# Mutating a minibinder against a DUF86 protein

The target is a DUF86 domain-containing protein from Gammaproteobacteria. Its binding site spans helical stretches and nearby loops, with a mix of hydrophobic and charged side chains.

Target sequence: MDDTYIFSLREHLAGLKSELQGLTEITEERVLSRYEYRASERTLQVLIEACIGIAKHWCYALNKVAPADAYSAFEKLSQQGVESVNEVPWRKIIGMRNALVHDYLNIEPEIIRAVIKKATYSALFDFAESGLNQLEKIFNR

The starting minibinder, 63 residues long: MRFSKEDRELARRFLDALKDGKAEEILSKIDPSSKVFRNVNIFLAFGLDDEDFERLLRKFIKR

Here is the predicted structure of the unmutated complex.
Amino acid sequence: MDDTYIFSLREHLAGLKSELQGLTEITEERVLSRYEYRASERTLQVLIEACIGIAKHWCYALNKVAPADAYSAFEKLSQQGVESVNEVPWRKIIGMRNALVHDYLNIEPEIIRAVIKKATYSALFDFAESGLNQLEKIFNR
Amino acid sequence: MRFSKEDRELARRFLDALKDGKAEEILSKIDPSSKVFRNVNIFLAFGLDDEDFERLLRKFIKR
């Protein structure tokens, strides 16, 4: 992982953040259209994937061993005292990503709308930005 | 989305448990493949409030 990759991922996160915040603002005025709802689902999925990728790189940077799967990366970070990991229930978040990919017809849309309206996705950005800051420090040593 | 009689009964358990603050406890004891589990799991993952949770559960009971 190098500065070019970290810069690209920061740009990616900024785009996701802008999109979700825009959707949240729309919900203050009206109900999301079908297109806006689908964008919400997709953008949340992509955000979760970015968080998983950051967690895996962070775990590798600290341990020099690739984590076995998405959850094990977060678990190792927590065991190593990365407190930001404990602010999000990653087992449940990964379960949501799996449902969005494999079983989206069984997701009640009102849940997604509530996540967008209340901007509770913000905790995922807090983790992702913290992880990139730490990776940048590690890389620049 | 359609729910079985078993799903609706489980949703009623969650609704009752919500009043006692025991939704997480019930979640740990149910079949993770159920539709109710998946939706409650997503709800809890994002820390949505009890009013939203109650509204969700009542929707499941009626379907």
């Amino acid at each position: 992982m190098d500065d070019t990759y970290i810069f690209s991922l920061r740009e990616h996160l900024a785009g996701l953040k802008s999109e979700l915040q825009g959707l949240t603002e729309i919900t203050e005025e009206r109900v999301l259209s079908r297109y806006e709802y689908r964008a919400s689902e997709r953008t949340l999925q992509v955000l979760i994937e970015a968080c998983i990728g950051i967690a895996k790189h962070w775990c590798y940077a600290l341990n020099k061993v690739a984590p076995a799967d998405a959850y094990s990366a977060f678990e190792k970070l927590s065991q190593q005292g990365v407190e930001s990991v404990n602010e999000v229930p990653w087992r449940k978040i990964i379960g949501m990503r799996n449902a969005l990919v494999h079983d989206y017809l069984n997701i009640e849309p009102e849940i997604i709308r509530a996540v967008i309206k209340k901007a509770t996705y913000s905790a995922l950005f807090d983790f992702a930005e913290s992880g990139l800051n730490q990776l940048e420090k590690i890389f620049n040593r | 989305m359609r729910f079985s009689k078993e799903d609706r009964e489980l949703a009623r358990r969650f609704l009752d448990a919500l009043k006692d603050g025991k939704a997480e406890e019930i979640l740990s004891k149910i079949d993770p493949s159920s539709k109710v589990f998946r939706n409650v799991n997503i709800f809890l993952a994002f820390g949505l409030d009890d009013e939203d949770f109650e509204r969700l559960l009542r929707k499941f009971i009626k379907r």

Nothing here is measured at the bench: the structures and all changes in binding are computed predictions. A script picks the mutations and applies them to the template, the best design so far. A mutant's changes carry forward only if it becomes the new template.

## L48→A + L56→H

Binder L48 sits in a loop and L56 in helix 4. Their contacts are unknown, since the starting design has no reliable placement on the target. Predicted affinity falls. The mutant cannot be placed either, so no contact explains the drop.

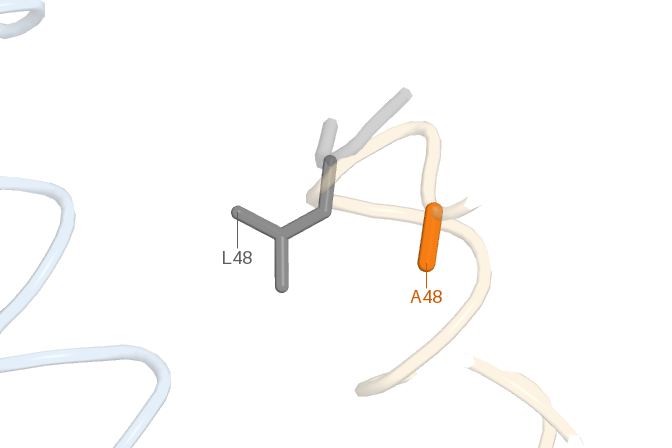
L48→A, with the old binder laid onto the new pose and no target residue near enough to draw; close-ups show old side chains in gray, new ones in orange and target residues in blue. Here and below, any dashes link polar atoms that lie close in one sampled model; the text follows the consensus of the predictions, so the two can differ.

## R63→Q

The binder's last residue, whose contacts are also unknown, trades a positive charge for a neutral amide. Predicted affinity rises, and this mutant becomes the template. It has a defined pose, in which Q63 just grazes target E108, a contact too light to explain the gain.

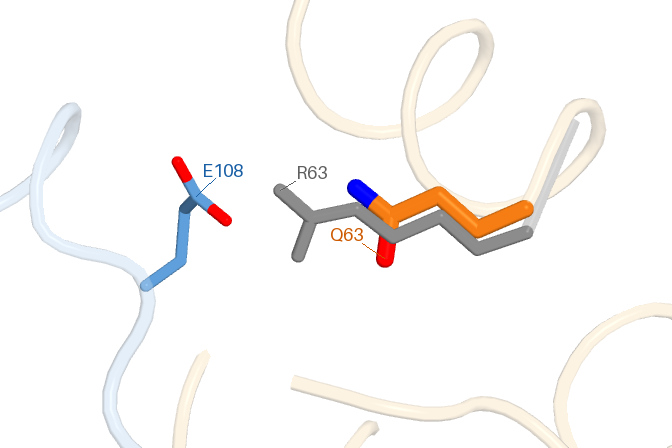
R63→Q beside target E108.

## A45→S + L48→F

A45, in binder helix 3, rests against target K92 and I93, while L48 touches target A114. Predicted affinity falls sharply, and the pose becomes uncertain. A hydroxyl in a snug nonpolar spot or a bulky ring against A114 could be responsible.

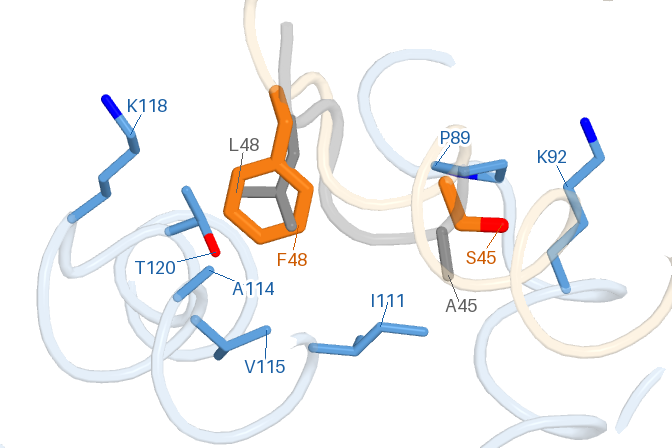
A45→S and L48→F, with target residues including K92, A114 and V115.

## F43→L + A45→V

Both mutations lie in helix 3, where F43 brushes target I111 and A45 meets target K92 and I93. The result is a large fall in predicted affinity, with no dependable pose. Branched valine may crowd the space alanine fills, though this pair cannot separate the two effects.

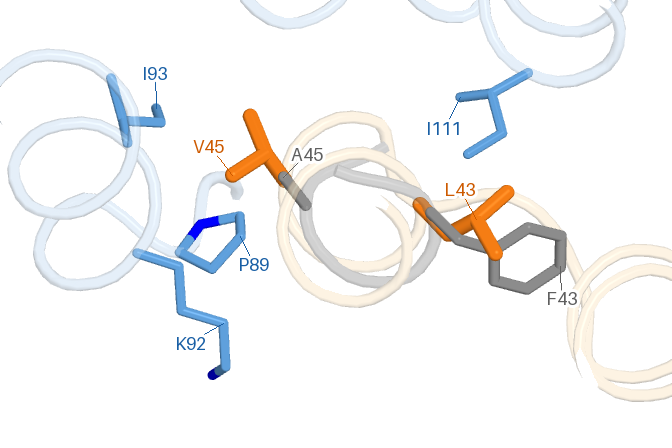
F43→L and A45→V near target P89, K92, I93 and I111.

## K35→L

K35, also in helix 3, lies against target N106. With leucine here, predicted affinity drops steeply and the binder loses its clear placement. A flexible, charged lysine probably suits this polar neighbor better than a branched hydrocarbon does.

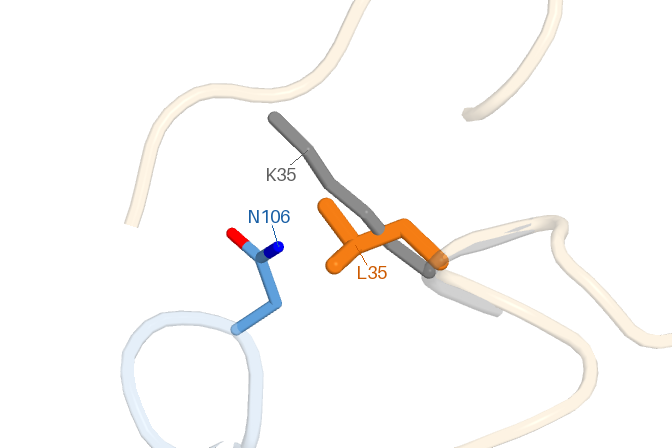
K35→L next to target N106.

## N39→S + K59→A

From helix 3, N39 hydrogen-bonds to the backbone of target N106 and E108 and contacts I107, E108 and I111. K59, in helix 4, forms a salt bridge with target E108. Predicted affinity falls a long way, leaving the pose unresolved. Serine may be too short to reach the backbone, and alanine cannot form a salt bridge, so either loss could matter.

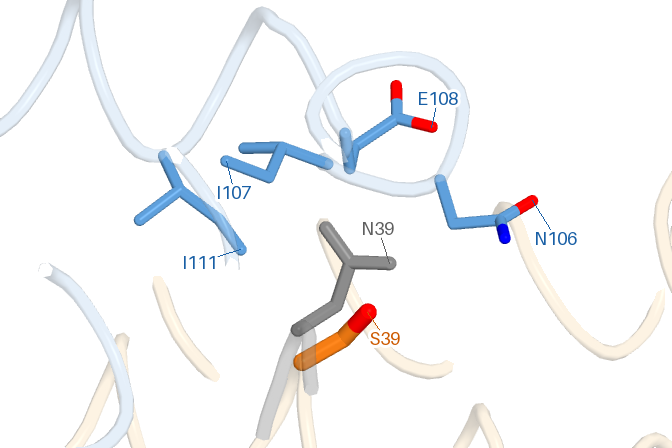
N39→S with target N106, I107, E108 and I111.

## A45→L

This time the alanine facing target K92 and I93 changes alone. Predicted affinity plunges, and no convincing pose remains. The position appears to have little room beyond a methyl group, which would also fit the mutants carrying serine and valine.

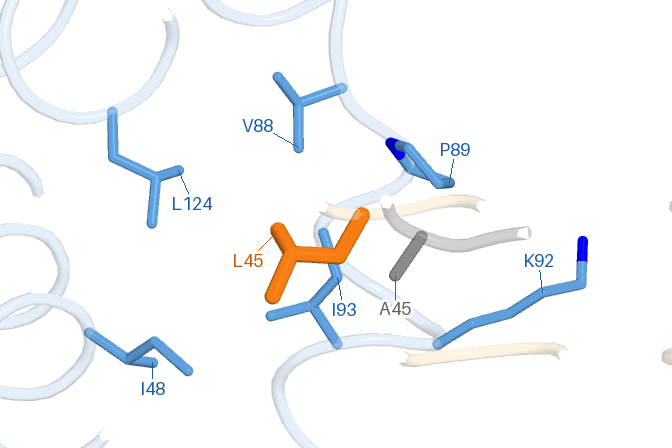
A45→L among target residues including P89, K92, I93 and L124.

## D52→G

D52, in helix 4, makes a salt bridge with target K118. Removing its side chain lowers predicted affinity and leaves the placement in doubt. Glycine gives up the charge pair and may also loosen the helix.

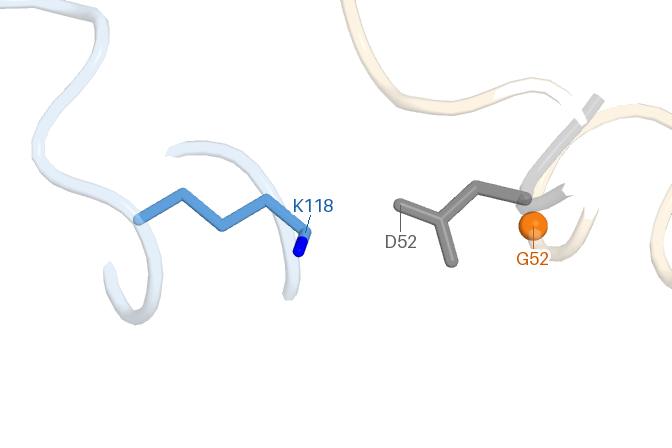
D52→G opposite target K118.

## E24→R + L44→I

Both binder residues meet target K92: E24 from helix 2 through a salt bridge, and L44 from helix 3 through packing. Predicted affinity falls heavily, without a trustworthy pose. Arginine would be expected to repel the lysine, and isoleucine's branch near the backbone may fit poorly, but their shares are unknown.

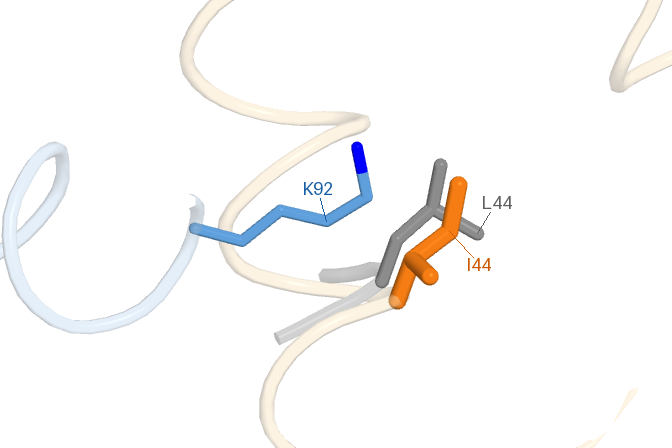
L44→I beside target K92.

## E24→D + F60→Y

E24, the partner of target K92, shortens by one carbon. F60, which leans on target E108 from helix 4, gains a hydroxyl. Predicted affinity declines, and the pose is no longer clear. Both charges are unchanged, so the cause may be aspartate's shorter reach or tyrosine's extra polar bulk.

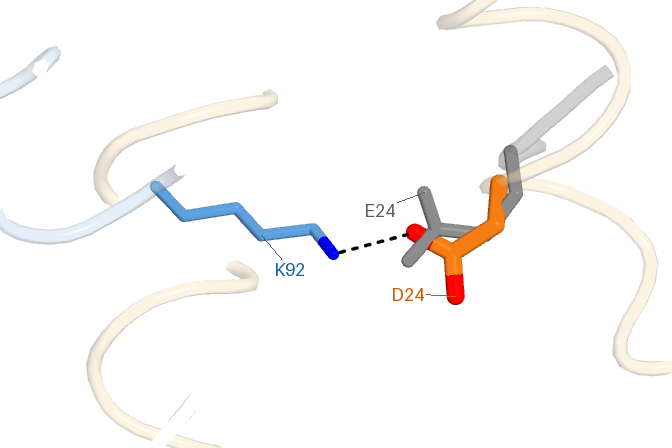
E24→D with target K92.

## M1→Q + L48→P

At the binder's N terminus, M1 touches target N106 and E108, while L48 sits against target A114. A steep fall in predicted affinity follows, and the binder cannot be placed reliably. Proline may distort the loop between helices 3 and 4, and glutamine may pack less well than methionine.

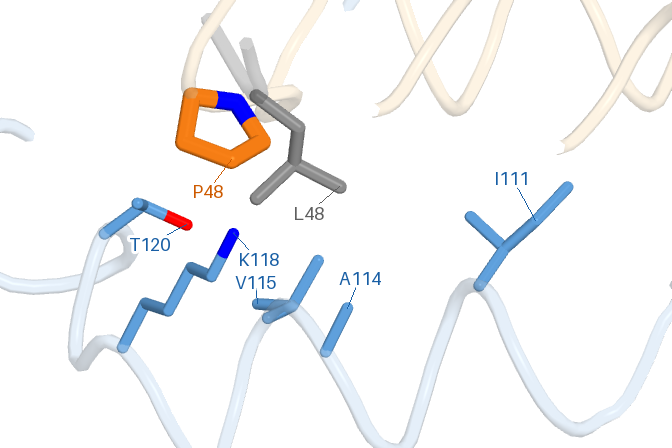
L48→P near target I111, A114, V115, K118 and T120.

## F46→M + G47→K

F46, at the end of helix 3, contacts a largely hydrophobic target patch of I93, M96, V115, T120, Y121 and L124. G47, in the following loop, has no lasting target contact. Predicted affinity rises sharply, making this the new template.

M46 keeps the packing against target M96, V115 and Y121 and makes a backbone hydrogen bond to T120. K47 hydrogen-bonds to the backbone of target E87. Flexible methionine may settle into the patch more easily than a rigid ring while lysine adds a polar anchor, though neither is tested alone.

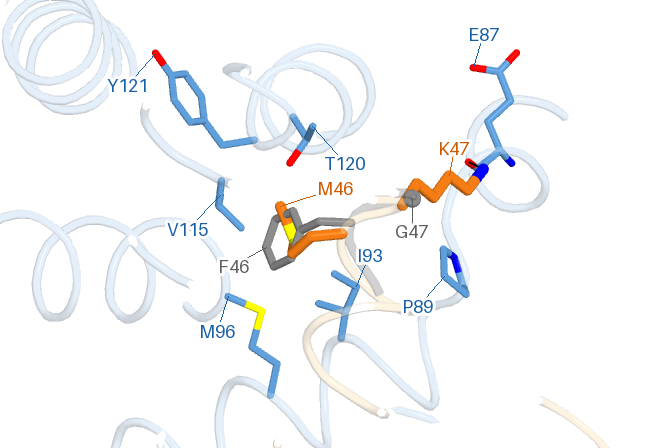
F46→M and G47→K, with target residues including E87, M96, V115, T120 and Y121.

## F43→L + L56→V

F43 only skims target I111, while L56 contacts target E108 and I111. Predicted affinity goes up, and both mutations join the template.

L43 now packs against I111, V56 keeps I111 but lets go of E108, and binder D52 gains packing against target K118. The smaller side chains may let both helices settle around I111. Since F43→L is tolerated here, A45→V looks the likelier culprit in the earlier pair, although the template has since changed.

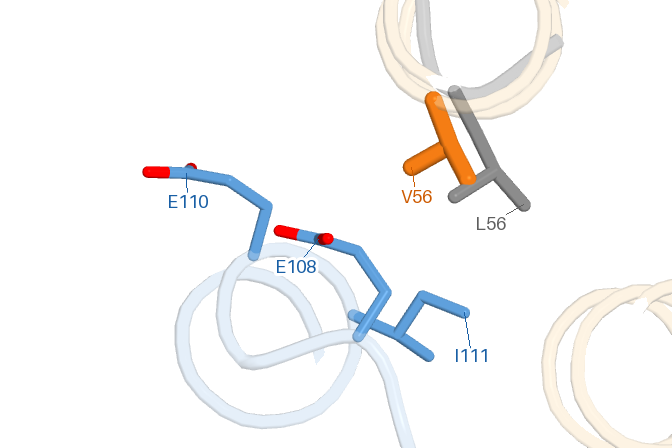
L56→V with target E108, E110 and I111.

## D49→N + R55→Y

Binder loop residue D49 forms a salt bridge with target K118, and R55 in helix 4 forms one with target E110. Neutralizing both sends predicted affinity far down, with no settled pose. Charge pairing along this target helix probably matters, though neither bridge is isolated.

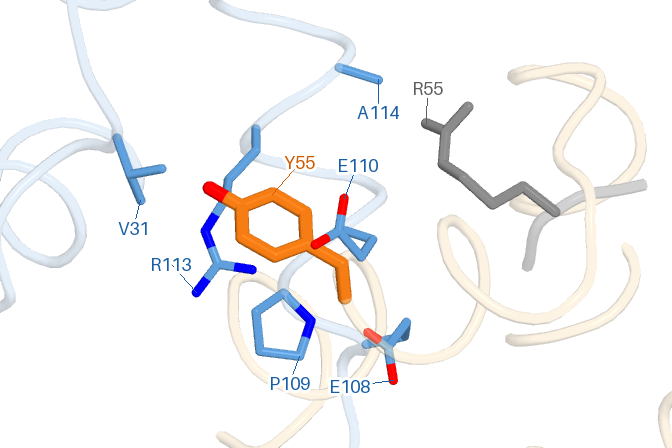
R55→Y, with the mutant laid onto the template's pose, near target residues including E110, R113 and A114.

## L43→I + K47→R

L43 rests on target I111, and K47 hydrogen-bonds to the backbone of target E87. Predicted affinity falls sharply. Both replacements keep those contacts, yet binder M1 loses target N106 and E108, and binder F60 loses E108. The local contacts do not explain the fall, but the distant losses hint at a shift in how the binder sits.

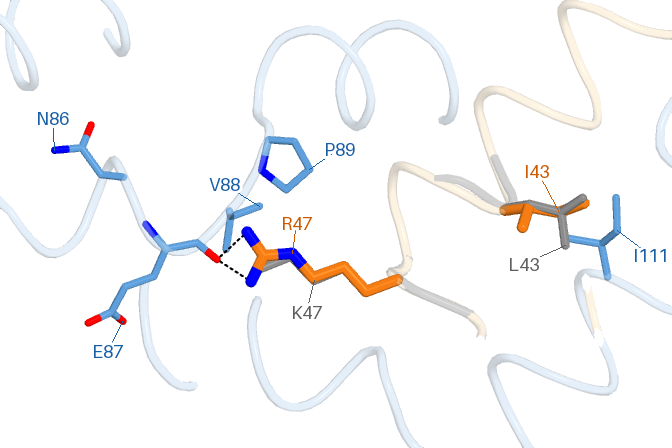
L43→I and K47→R, with target residues including E87, P89 and I111.

## L48→R + D49→F

In the binder loop, L48 covers target A114 and V115, and D49 pairs with target K118. Predicted affinity takes a large fall, and the placement becomes unreliable. The chemistry seems reversed from what this surface suits: a charge now faces a hydrophobic spot, and a nonpolar ring replaces the lysine's acidic partner.

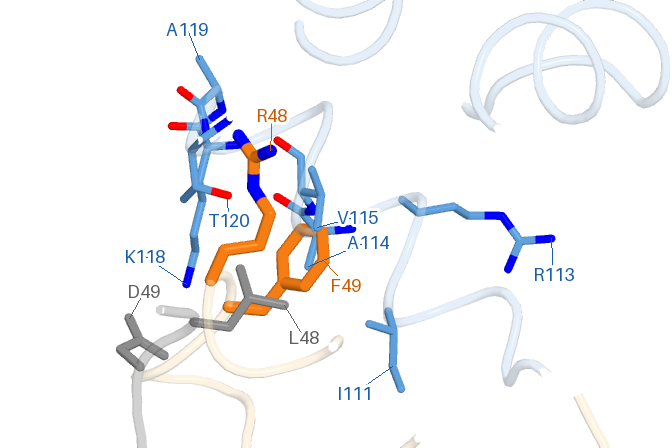
L48→R and D49→F, with the mutant laid onto the template's pose, near target residues including A114, V115 and K118.

## L27→H + F37→Y + N39→Q

L27 in helix 2 grazes target K92, and F37 in helix 3 has no persistent target contact. N39 hydrogen-bonds to the backbone of target N106 and E108 and touches I107 and I111. Predicted affinity rises, and this mutant takes over as template.

Q39 preserves those contacts, probably because it keeps the amide that serine lacked. H27 still only brushes K92, and Y37 stays off the target. Elsewhere, binder E24 gains packing against target K92, and binder R38 against target L105. R38 loses a salt bridge with target D103, and binder K35 leaves target N106. These trades do not single out a cause.

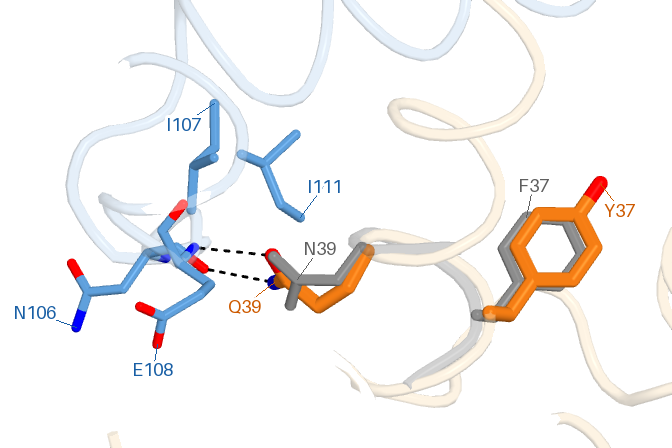
N39→Q and F37→Y, with target N106, I107, E108 and I111.

## The final design

The best design is this last template, carrying L27→H + F37→Y + N39→Q + F43→L + F46→M + G47→K + L56→V + R63→Q. Its predicted affinity is far above the start's, and its interface is modelled with confidence.

Final sequence: MRFSKEDRELARRFLDALKDGKAEEIHSKIDPSSKVYRQVNILLAMKLDDEDFERVLRKFIKQ

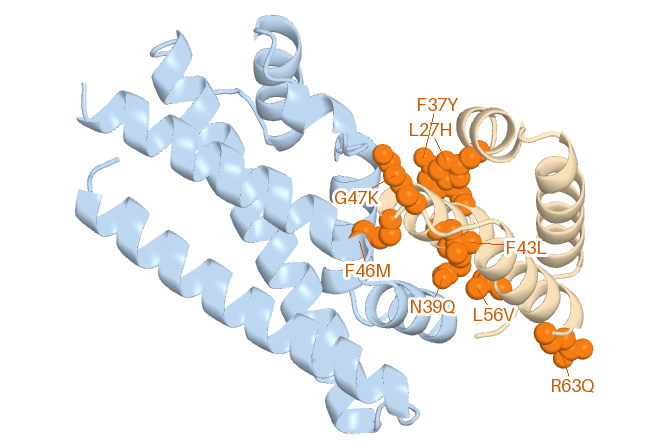
The final complex, with the target in pale blue, the binder in pale orange and side chains that differ from the start as orange spheres.

## What this target wants from a binder

The predictions favor a hydrophobic center built on binder helix 3. Binder I42, L43 and, from helix 4, V56 gather around target I111. M46 meets target M96, V115 and Y121, and L48 covers target A114 and V115. Aliphatic or flexible side chains suit these positions, while position 45 does best as a small alanine.

Around that center, they favor hydrogen bonds to the target backbone, from an amide at binder position 39 and a lysine at 47. They also favor complementary charges: binder E24 for target K92, D49 and D52 for target K118, R55 for target E110, and K59 for target E108, which binder M1 and F60 also touch.

The clearest things to avoid come from single mutations: leucine at binder position 45 or 35, and glycine at 52. Combined mutations also argue, less directly, against breaking the other charge pairs or replacing L48. Even conservative swaps deserve care, since L43→I + K47→R keeps its local contacts and still loses a great deal of predicted affinity.